# Mutating a nanobody against a DUF35 domain-containing protein

The surface this nanobody covers is a patch of strands and loops on a DUF35 domain-containing protein from Pseudomonadota, mixing hydrophobic side chains with polar and charged ones. All structures and binding effects here are model predictions, not experimental findings.

Target: MSNDQAPKDYRESLIHLEYQYTAGSATTTFLNQVKEGRLVGQACPKCQAVYVPPRGSCPRDGIATTIEVPLTDKGCIESFTVVHIPIPGNPIVPPYVCAMVRLDKANISFLHLIQGVEIDNIRIGMRIQAVWKPKEEWTHSLENIKWFAPIDEPDIDVSTLRFQAS

Starting nanobody: QVQLQESGGGLVQAGGSLRLSCAASGSISSKYNITWYRQAPGKQREWVATMTSRGKLDYASSVEGRFTLSRDNAKNTVYLQMNSLKPEDTAVYYCNLWSYEPNYWGQGTQVTVSS

Computed backbone of the complex, before any changes:
């Protein structure tokens, strides 16, 4: 199935097509790196904000995010929720934790699973690192990361995290 | 540590050309992204152009086709060639080197384009 080639409503043609193509290329580039075990964000050349996963454009400035920024797989829990009801396609038995993960040097967060800590001990600002699937299972998907798990580093104050790159 | 000094600004008539230089006191090797910004009085700082660490050139739409980035690594210098200058290009131009954590700025060079 070629979802990337499905026709869009032409009433939004020129501007929408430009954004669609930019996002598609950025997503493909990112997932190619994820298949190789690398997390590579994209930064805006104007404001230097770092986006992961990238969407090909800077939502603040409306221009392409053309700068590649290699990131580590460490970050923090920016926010989280406890899931009590099974989600289709997720083999993890409730209760479990989903979190907005903020990777180091990134200016946005993304959703992923948290494991390796009791639910009552999860904290906003907790330092975490990706736990990857075995290399032979890697595909073009963030699901190559099974979950994020705590690491032995002090919690950070998430109110100090800034959107802007310095 | 890197220090940056811009030069090459001045007064020029519309349609003219200037070449700005950004000289670095240390290596500007391929690890840095090199960006020019400009700021006119009372306005927000405006992005002009970027040479990425991989050598890709990105230009603001207002200058594309008129401005050209280049560098001379032996001299640790980045150049901004500005052609077909317009009065709206009048600003202080700043050079910036960054690789996320090191983020170095020059003091700026004035460009004034008379009509």
């Amino acid at each position: 199935m070629s979802n990337d080639q499905a026709p869009k409503d032409y009433r939004e043609s020129l501007i929408h097509l430009e954004y669609q193509y930019t996002a598609g290329s950025a997503t493909t580039t990112f997932l190619n790196q994820v298949k190789e075990g690398r997390l590579v964000g994209q930064a805006c050349p104007k404001c230097q904000a770092v986006y992961v996963p990238p969407r090909g454009s800077c939502p603040r400035d409306g221009i392409a995010t053309t700068i590649e920024v290699p990131l580590t797989d460490k970050g923090c829990i920016e926010s989280f929720t406890v899931v009590h009801i099974p989600i289709p396609g997720n083999p993890i038995v409730p209760p479990y934790v989903c979190a907005m993960v903020r990777l180091d040097k990134a200016n946005i967060s993304f959703l992923h699973l948290i494991q390796g800590v009791e639910i009552d001990n999860i904290r906003i600002g907790m330092r975490i690192q990706a736990v990857w699937k075995p290399k032979e299972e890697w595909t073009h998907s963030l699901e190559n990361i099974k979950w994020f798990a705590p690491i032995d580093e002090p919690d950070i104050d998430v109110s100090t995290l800034r959107f802007q790159a310095s | 540590q890197v220090q940056l000094q811009e030069s090459g600004g001045g007064l020029v008539q519309a349609g003219g050309s200037l070449r700005l230089s950004c000289a670095a006191s240390g290596s500007i090797s391929s690890k840095y992204n090199i960006t020019w910004y400009r700021q006119a009085p009372g306005k927000q700082r405006e992005w002009v152009a970027t040479m990425t660490s991989r050598g890709k050139l990105d230009y603001a739409s207002s200058v594309e086709g008129r401005f050209t980035l280049s560098r001379d690594n032996a001299k640790n210098t980045v150049y901004l060639q500005m052609n077909s200058l317009k009065p709206e290009d009048t600003a202080v131009y700043y050079c910036n080197l960054w690789s996320y954590e090191p983020n170095y700025w020059g003091q700026g060079t004035q460009v004034t384009v008379s009509s």

Numbering is sequential along each chain, not an antibody scheme. Each candidate is compared with the baseline, the best design so far, and all mutations are in the binder.

## K56E/Y100V

Binder K56 in CDR2 grazes target T66, and Y100 in CDR3 rests on target K105. Adding K56E/Y100V is predicted to make binding tighter, so this becomes the baseline.

E56 still only grazes target T66, but V100 packs against both target V69 and K105. Binder E101 gains a salt bridge to that lysine, and T50 a hydrogen bond to the target P45 backbone. The compact valine may let CDR3 settle closer, though neither mutation is isolated.

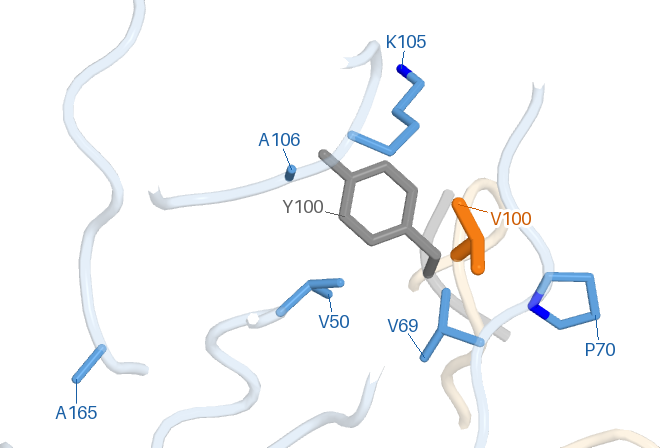
Y100V near target V50, V69 and K105, with the old side chain gray, the new one orange and target residues blue. These views use one predicted model apiece and draw its polar contacts as dashes; the text counts only contacts that most of the models share.

## N33A/T52D/V100L

Binder N33 (CDR1) and T52 (CDR2) both lean on target I67, while V100 meets target V69 and K105. In silico, N33A/T52D/V100L should lower affinity sharply.

No reliable pose emerges. Trimming one partner of the isoleucine and charging another may weaken that patch, or leucine may fit poorly at 100.

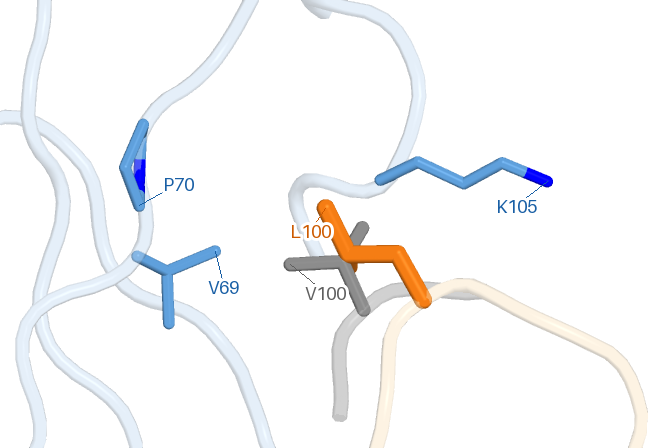
V100L near target V69, P70 and K105.

## T52E/D58V

In CDR2, T52 packs against target I67 and D58 against target P45. The T52E/D58V variant is predicted to bind more strongly, and both mutations carry forward.

E52 keeps the target I67 contact and adds a hydrogen bond to target T66. V58 stays on the proline, whose nonpolar ring plausibly suits valine better than a carboxylate. Either could supply the gain.

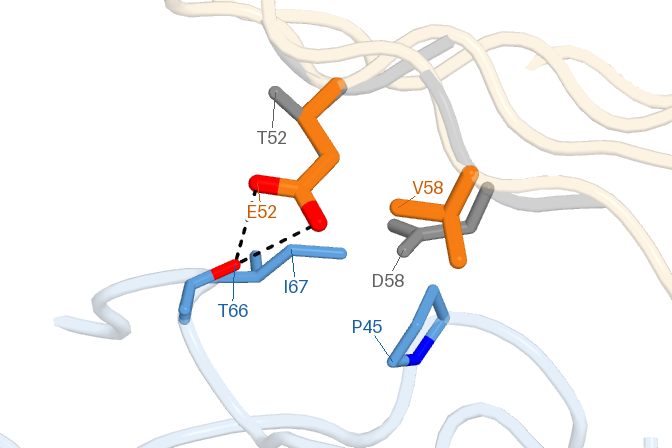
T52E/D58V near target P45, T66 and I67.

## S99N/N103K

In CDR3, S99 has no lasting target contact, and N103 hydrogen-bonds to target Q48. Adding S99N/N103K is expected to leave binding about the same, so the baseline stays.

N99 remains out of contact, and K103 keeps the hydrogen bond, as lysine is also a donor. Binder V100 picks up target V50 and W105 reaches target S166, without evident benefit.

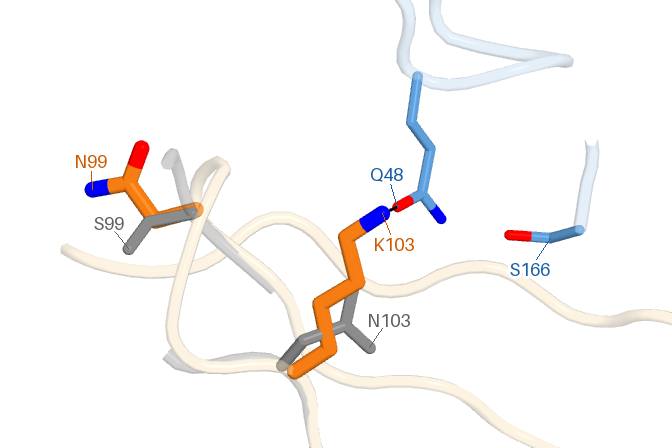
S99N/N103K near target Q48 and S166.

## Y32D/E101D/N103K

Binder Y32 in CDR1 makes no steady contact, E101 now only brushes target K105, and N103 bonds to target Q48. In silico, Y32D/E101D/N103K should greatly lower affinity.

The complex cannot be placed with confidence. N103K was just tolerated, and E101D keeps its charge, so I suspect Y32D, perhaps through the shape of CDR1.

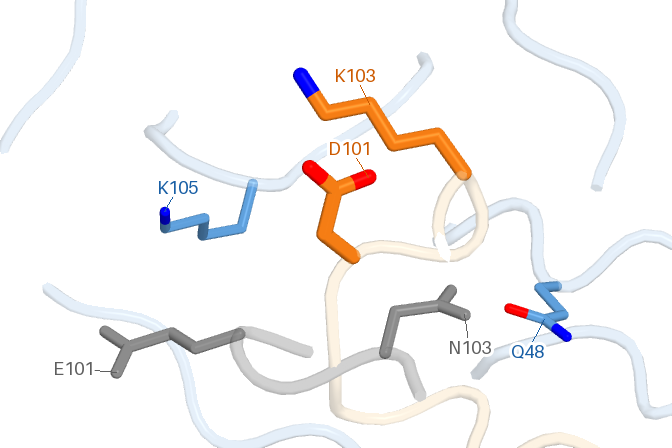
E101D/N103K near target Q48 and K105.

## R54T/S99N/E101D

Binder R54 in CDR2 skims target E68, S99 has no steady partner, and E101 skims target K105. The R54T/S99N/E101D variant is expected to bind far less strongly.

No dependable pose results. These marginal contacts don't explain such a loss, and the trouble may lie in the combination.

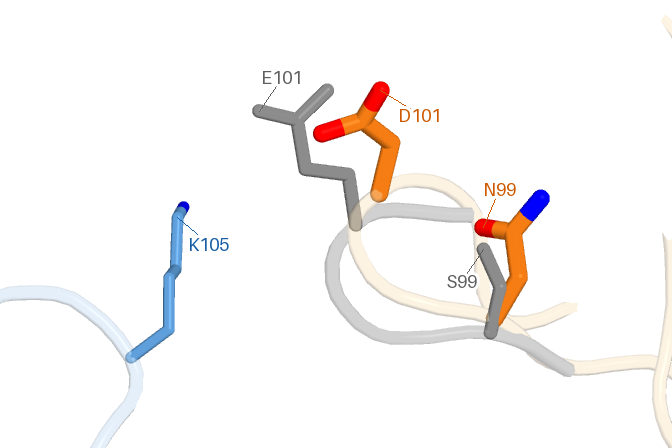
S99N/E101D near target K105.

## E52D/R54H/W98R

Binder E52 touches target T66 and I67, R54 grazes target E68, and W98 in CDR3 lies across target A43, Q48 and I67. Adding E52D/R54H/W98R is predicted to make binding much weaker.

The model finds no convincing arrangement. A likely contributor is replacing a broad aromatic ring with a flexible, charged side chain over mostly nonpolar surface.

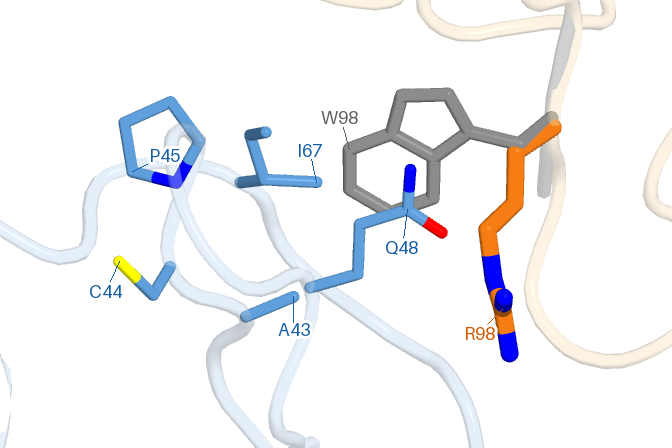
W98R near target A43, Q48 and I67.

## T50I/E52N/R54G

In CDR2, T50 packs against target P45 and hydrogen-bonds to its backbone, E52 meets target T66 and I67, and R54 grazes target E68. In silico, T50I/E52N/R54G should cut affinity steeply.

The pose becomes uncertain. Isoleucine lacks threonine's hydroxyl, which could cost the backbone bond, and glycine may loosen the loop.

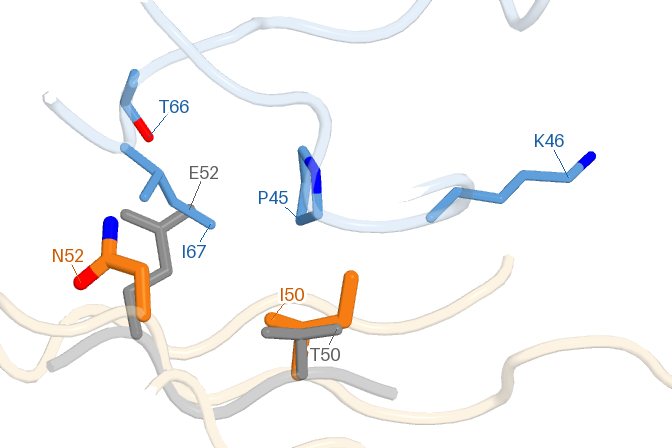
T50I/E52N near target P45, K46, T66 and I67.

## T50F/E56S/W98L

Binder T50 holds target P45, E56 currently has no stable contact, and W98 covers target A43, Q48 and I67. The T50F/E56S/W98L variant is predicted to bind much less strongly.

There is no trustworthy pose. Phenylalanine is bulky and has no hydroxyl, while leucine offers less surface than tryptophan, so two anchors may suffer together.

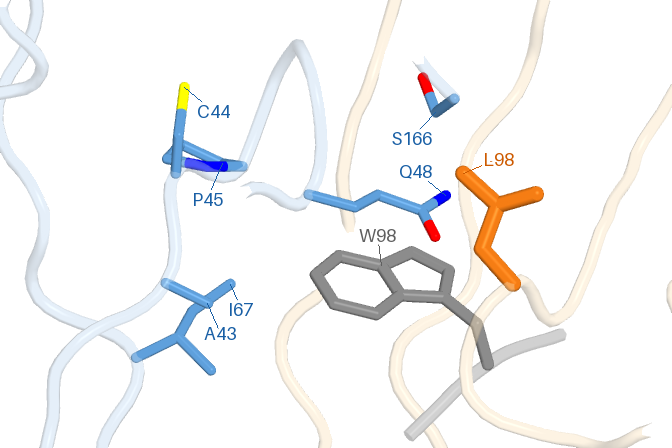
W98L near target A43, Q48 and I67.

## R54E/E101L/N103Q

Binder R54 and E101 lightly touch target E68 and K105, respectively, and N103 bonds to target Q48. Adding R54E/E101L/N103Q is expected to weaken binding considerably.

No clear binding mode appears. Electrostatics could explain it, since the candidate puts an acid near the target's glutamate and removes one near its lysine.

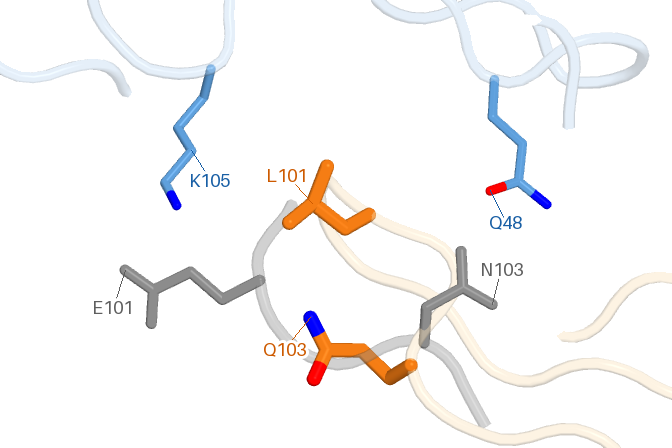
E101L/N103Q near target Q48 and K105.

## E52T/R54T/E101D

Binder E52 bonds to target T66 and packs against I67, while R54 and E101 barely reach target E68 and K105. In silico, E52T/R54T/E101D should raise affinity, making this the new baseline.

The restored T52 keeps only target I67, T54 has no steady contact, and binder E56 now rests on target T66. D101 forms a salt bridge with target K105, perhaps because the shorter side chain positions its charge better. R54T and E101D also appeared in a much weaker prediction, alongside S99N and with E52 in place, so context seems to matter.

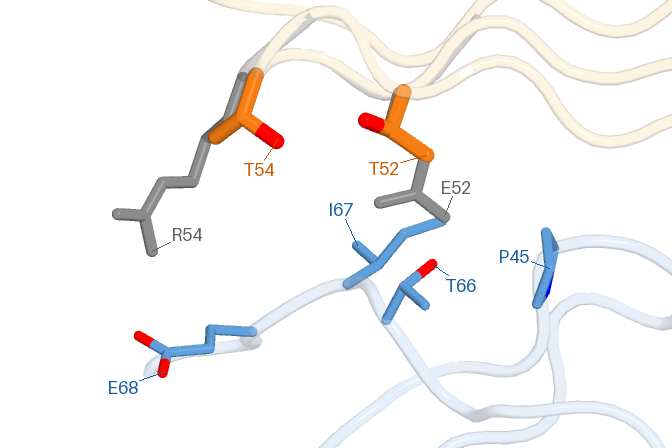
E52T/R54T near target T66, I67 and E68.

## Y32D/N103K

Binder Y32 has no persistent target contact, and N103 hydrogen-bonds to target Q48. The Y32D/N103K variant is predicted to bind far less strongly.

The model gives no assured pose. Both candidates with Y32D fare this way, whereas N103K was tolerated alongside S99N. The tyrosine may support the binder's own loops, though it is never changed alone.

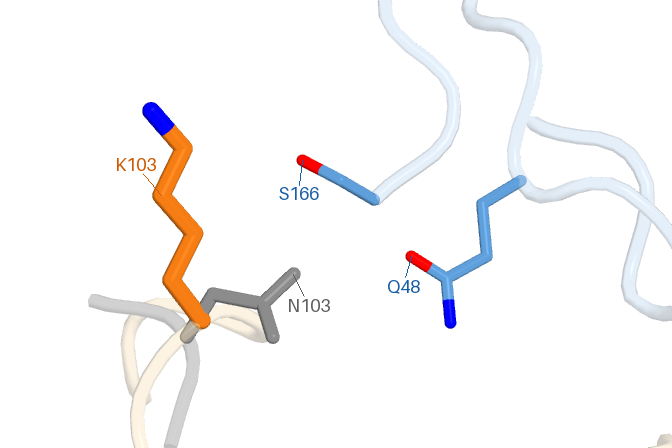
N103K near target Q48 and S166.

## N33V/T35I

In CDR1, N33 packs against target I67 and T35 grazes target P45. Adding N33V/T35I is expected to make binding much weaker.

No credible pose remains. Although both mutations add hydrophobicity near nonpolar target residues, their branched shapes may crowd the interface or disturb CDR1.

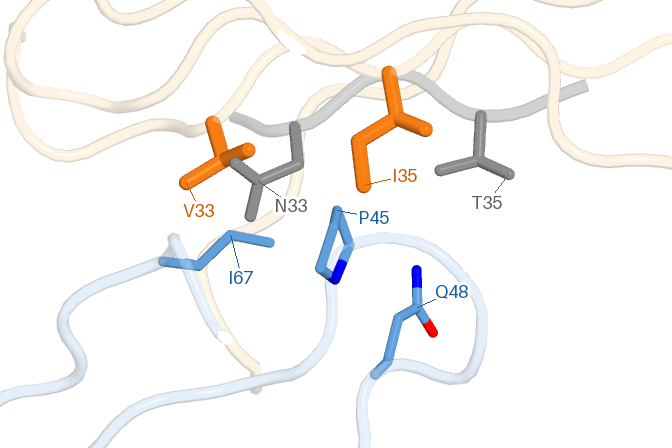
N33V/T35I near target P45, Q48 and I67.

## T52D/D101E

Binder T52 sits against target I67, and D101 forms a salt bridge with target K105. In silico, T52D/D101E should lower affinity.

D52 still touches the isoleucine, but E101 merely packs against the lysine, and binder E56 loses target T66. The missing salt bridge is a plausible cause, though D52 may contribute.

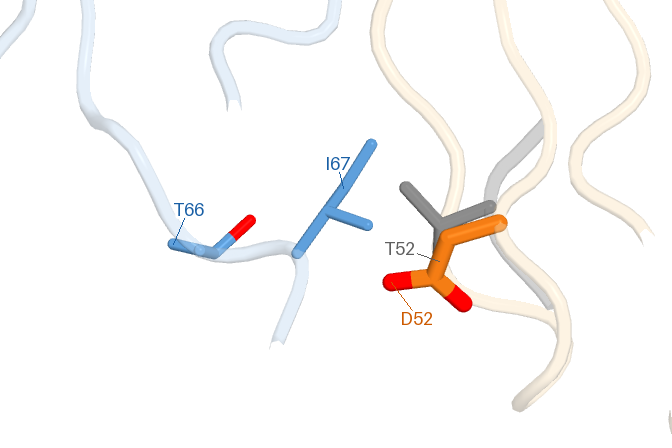
T52D near target T66 and I67.

## T50P/V58I/W98F

Binder T50 and V58 both contact target P45, with T50 also bonding to its backbone, and W98 spans target A43, Q48 and I67. The T50P/V58I/W98F variant is expected to bind much less strongly.

Its placement is unreliable. Proline removes the hydroxyl and may distort the binder's strand, while phenylalanine covers less area than tryptophan.

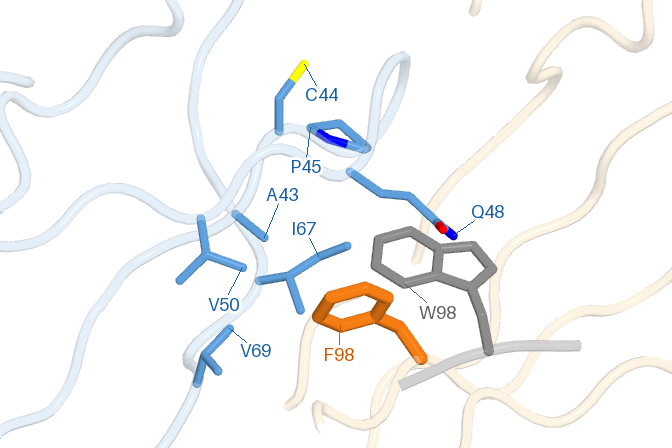
W98F near target A43, Q48, V50 and I67.

## T35P/D101G

Binder T35 just reaches target P45, and D101 pairs with target K105. Adding T35P/D101G is predicted to make binding weaker.

P35 brushes target P45 and Q48, and G101 hardly touches the lysine. Losing the salt bridge again accompanies a decline, although proline could also strain the binder's backbone.

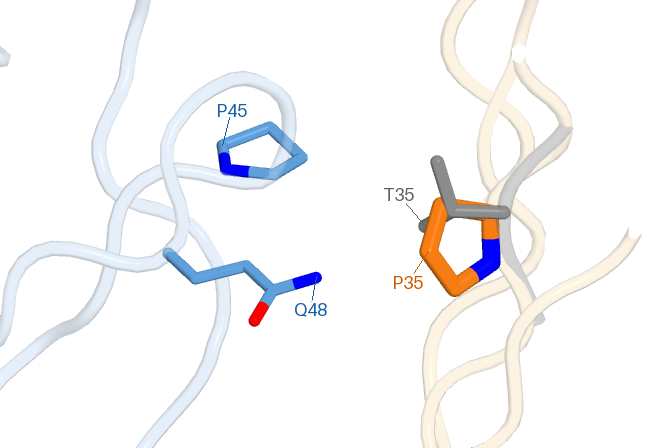
T35P near target P45 and Q48.

## W98Y/V100P

Binder W98 covers target A43, Q48 and I67, and V100 packs against target V69 and K105. In silico, W98Y/V100P should lower affinity drastically.

No pose is well supported. Tyrosine may not reproduce tryptophan's fit, and proline could reshape CDR3 where it meets the target.

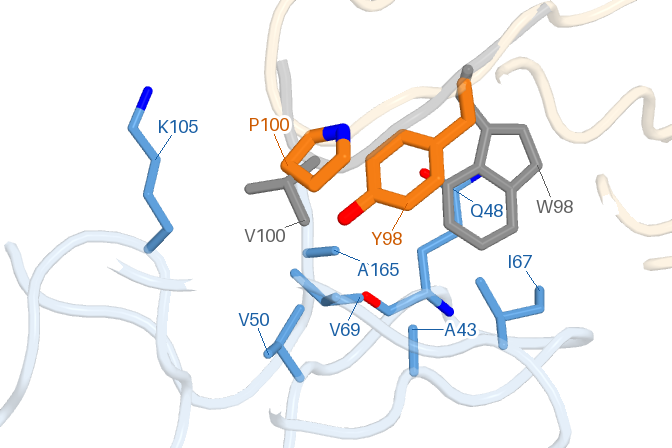
W98Y/V100P near target A43, Q48, I67, V69 and K105.

## W98H/N103H

Binder W98 and N103 share target Q48, one packing and the other hydrogen-bonding, and W98 also touches target A43 and I67. The W98H/N103H variant is predicted to bind far less strongly.

The model cannot settle on a pose. Histidine is smaller and more polar than tryptophan, so lost packing is a reasonable guess, with N103H possibly adding to it.

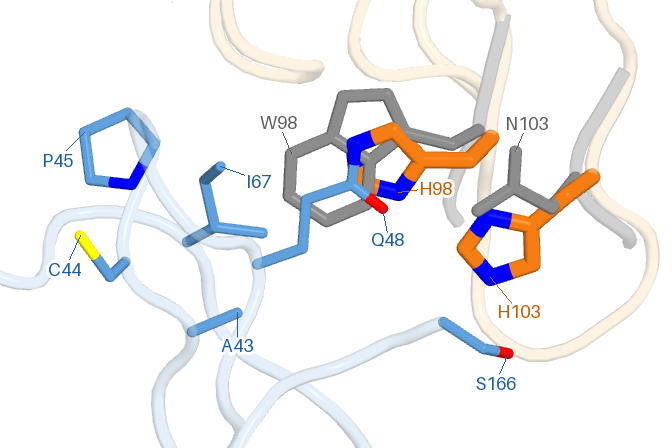
W98H/N103H near target A43, Q48 and I67.

## The resulting design

The best design is the baseline reached with E52T/R54T/E101D. It differs from the start by R54T/K56E/D58V/Y100V/E101D and is predicted to bind far better, with a confidently modelled interface.

Final nanobody: QVQLQESGGGLVQAGGSLRLSCAASGSISSKYNITWYRQAPGKQREWVATMTSTGELVYASSVEGRFTLSRDNAKNTVYLQMNSLKPEDTAVYYCNLWSVDPNYWGQGTQVTVSS

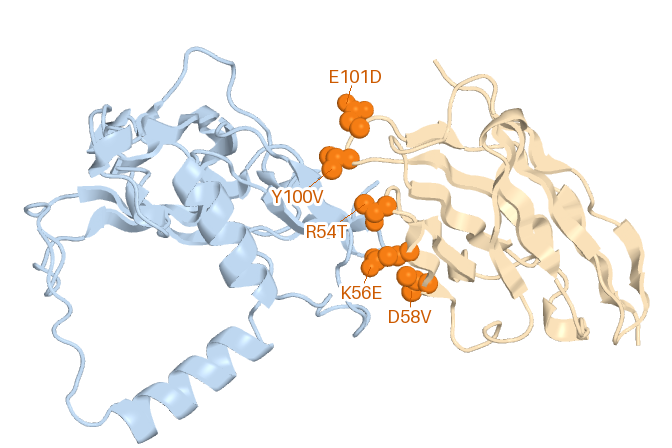
The whole final complex, with the target pale blue, the binder pale orange and side chains that differ from the start as orange spheres.

## What this target wants

The predictions favor tryptophan at binder position 98, over target A43, Q48 and I67. Every replacement, even an aromatic one, comes with a large predicted loss, though always alongside other mutations. Target Q48 also takes hydrogen bonds from binder Y37, N96 and N103, with lysine appearing tolerable at 103.

Around target P45, they favor a small hydroxyl side chain at binder 50 and valine at 58. Framework residues Y37 and W47 bond to the backbone of target K46 and P45, respectively, and W47 packs against target K46 and I63. Binder N33 and T52 lean on target I67, while E56 hydrogen-bonds to target T66.

At target V69 and K105, the preferred pairing is a compact valine at binder 100 and an aspartate at 101 for the salt bridge.

The predictions argue against shrinking or charging binder W98, removing the T50 hydroxyl, dropping the acid at 101, and putting branched hydrophobics at both 33 and 35. They also caution against Y32D, even though that tyrosine makes no steady contact with the target.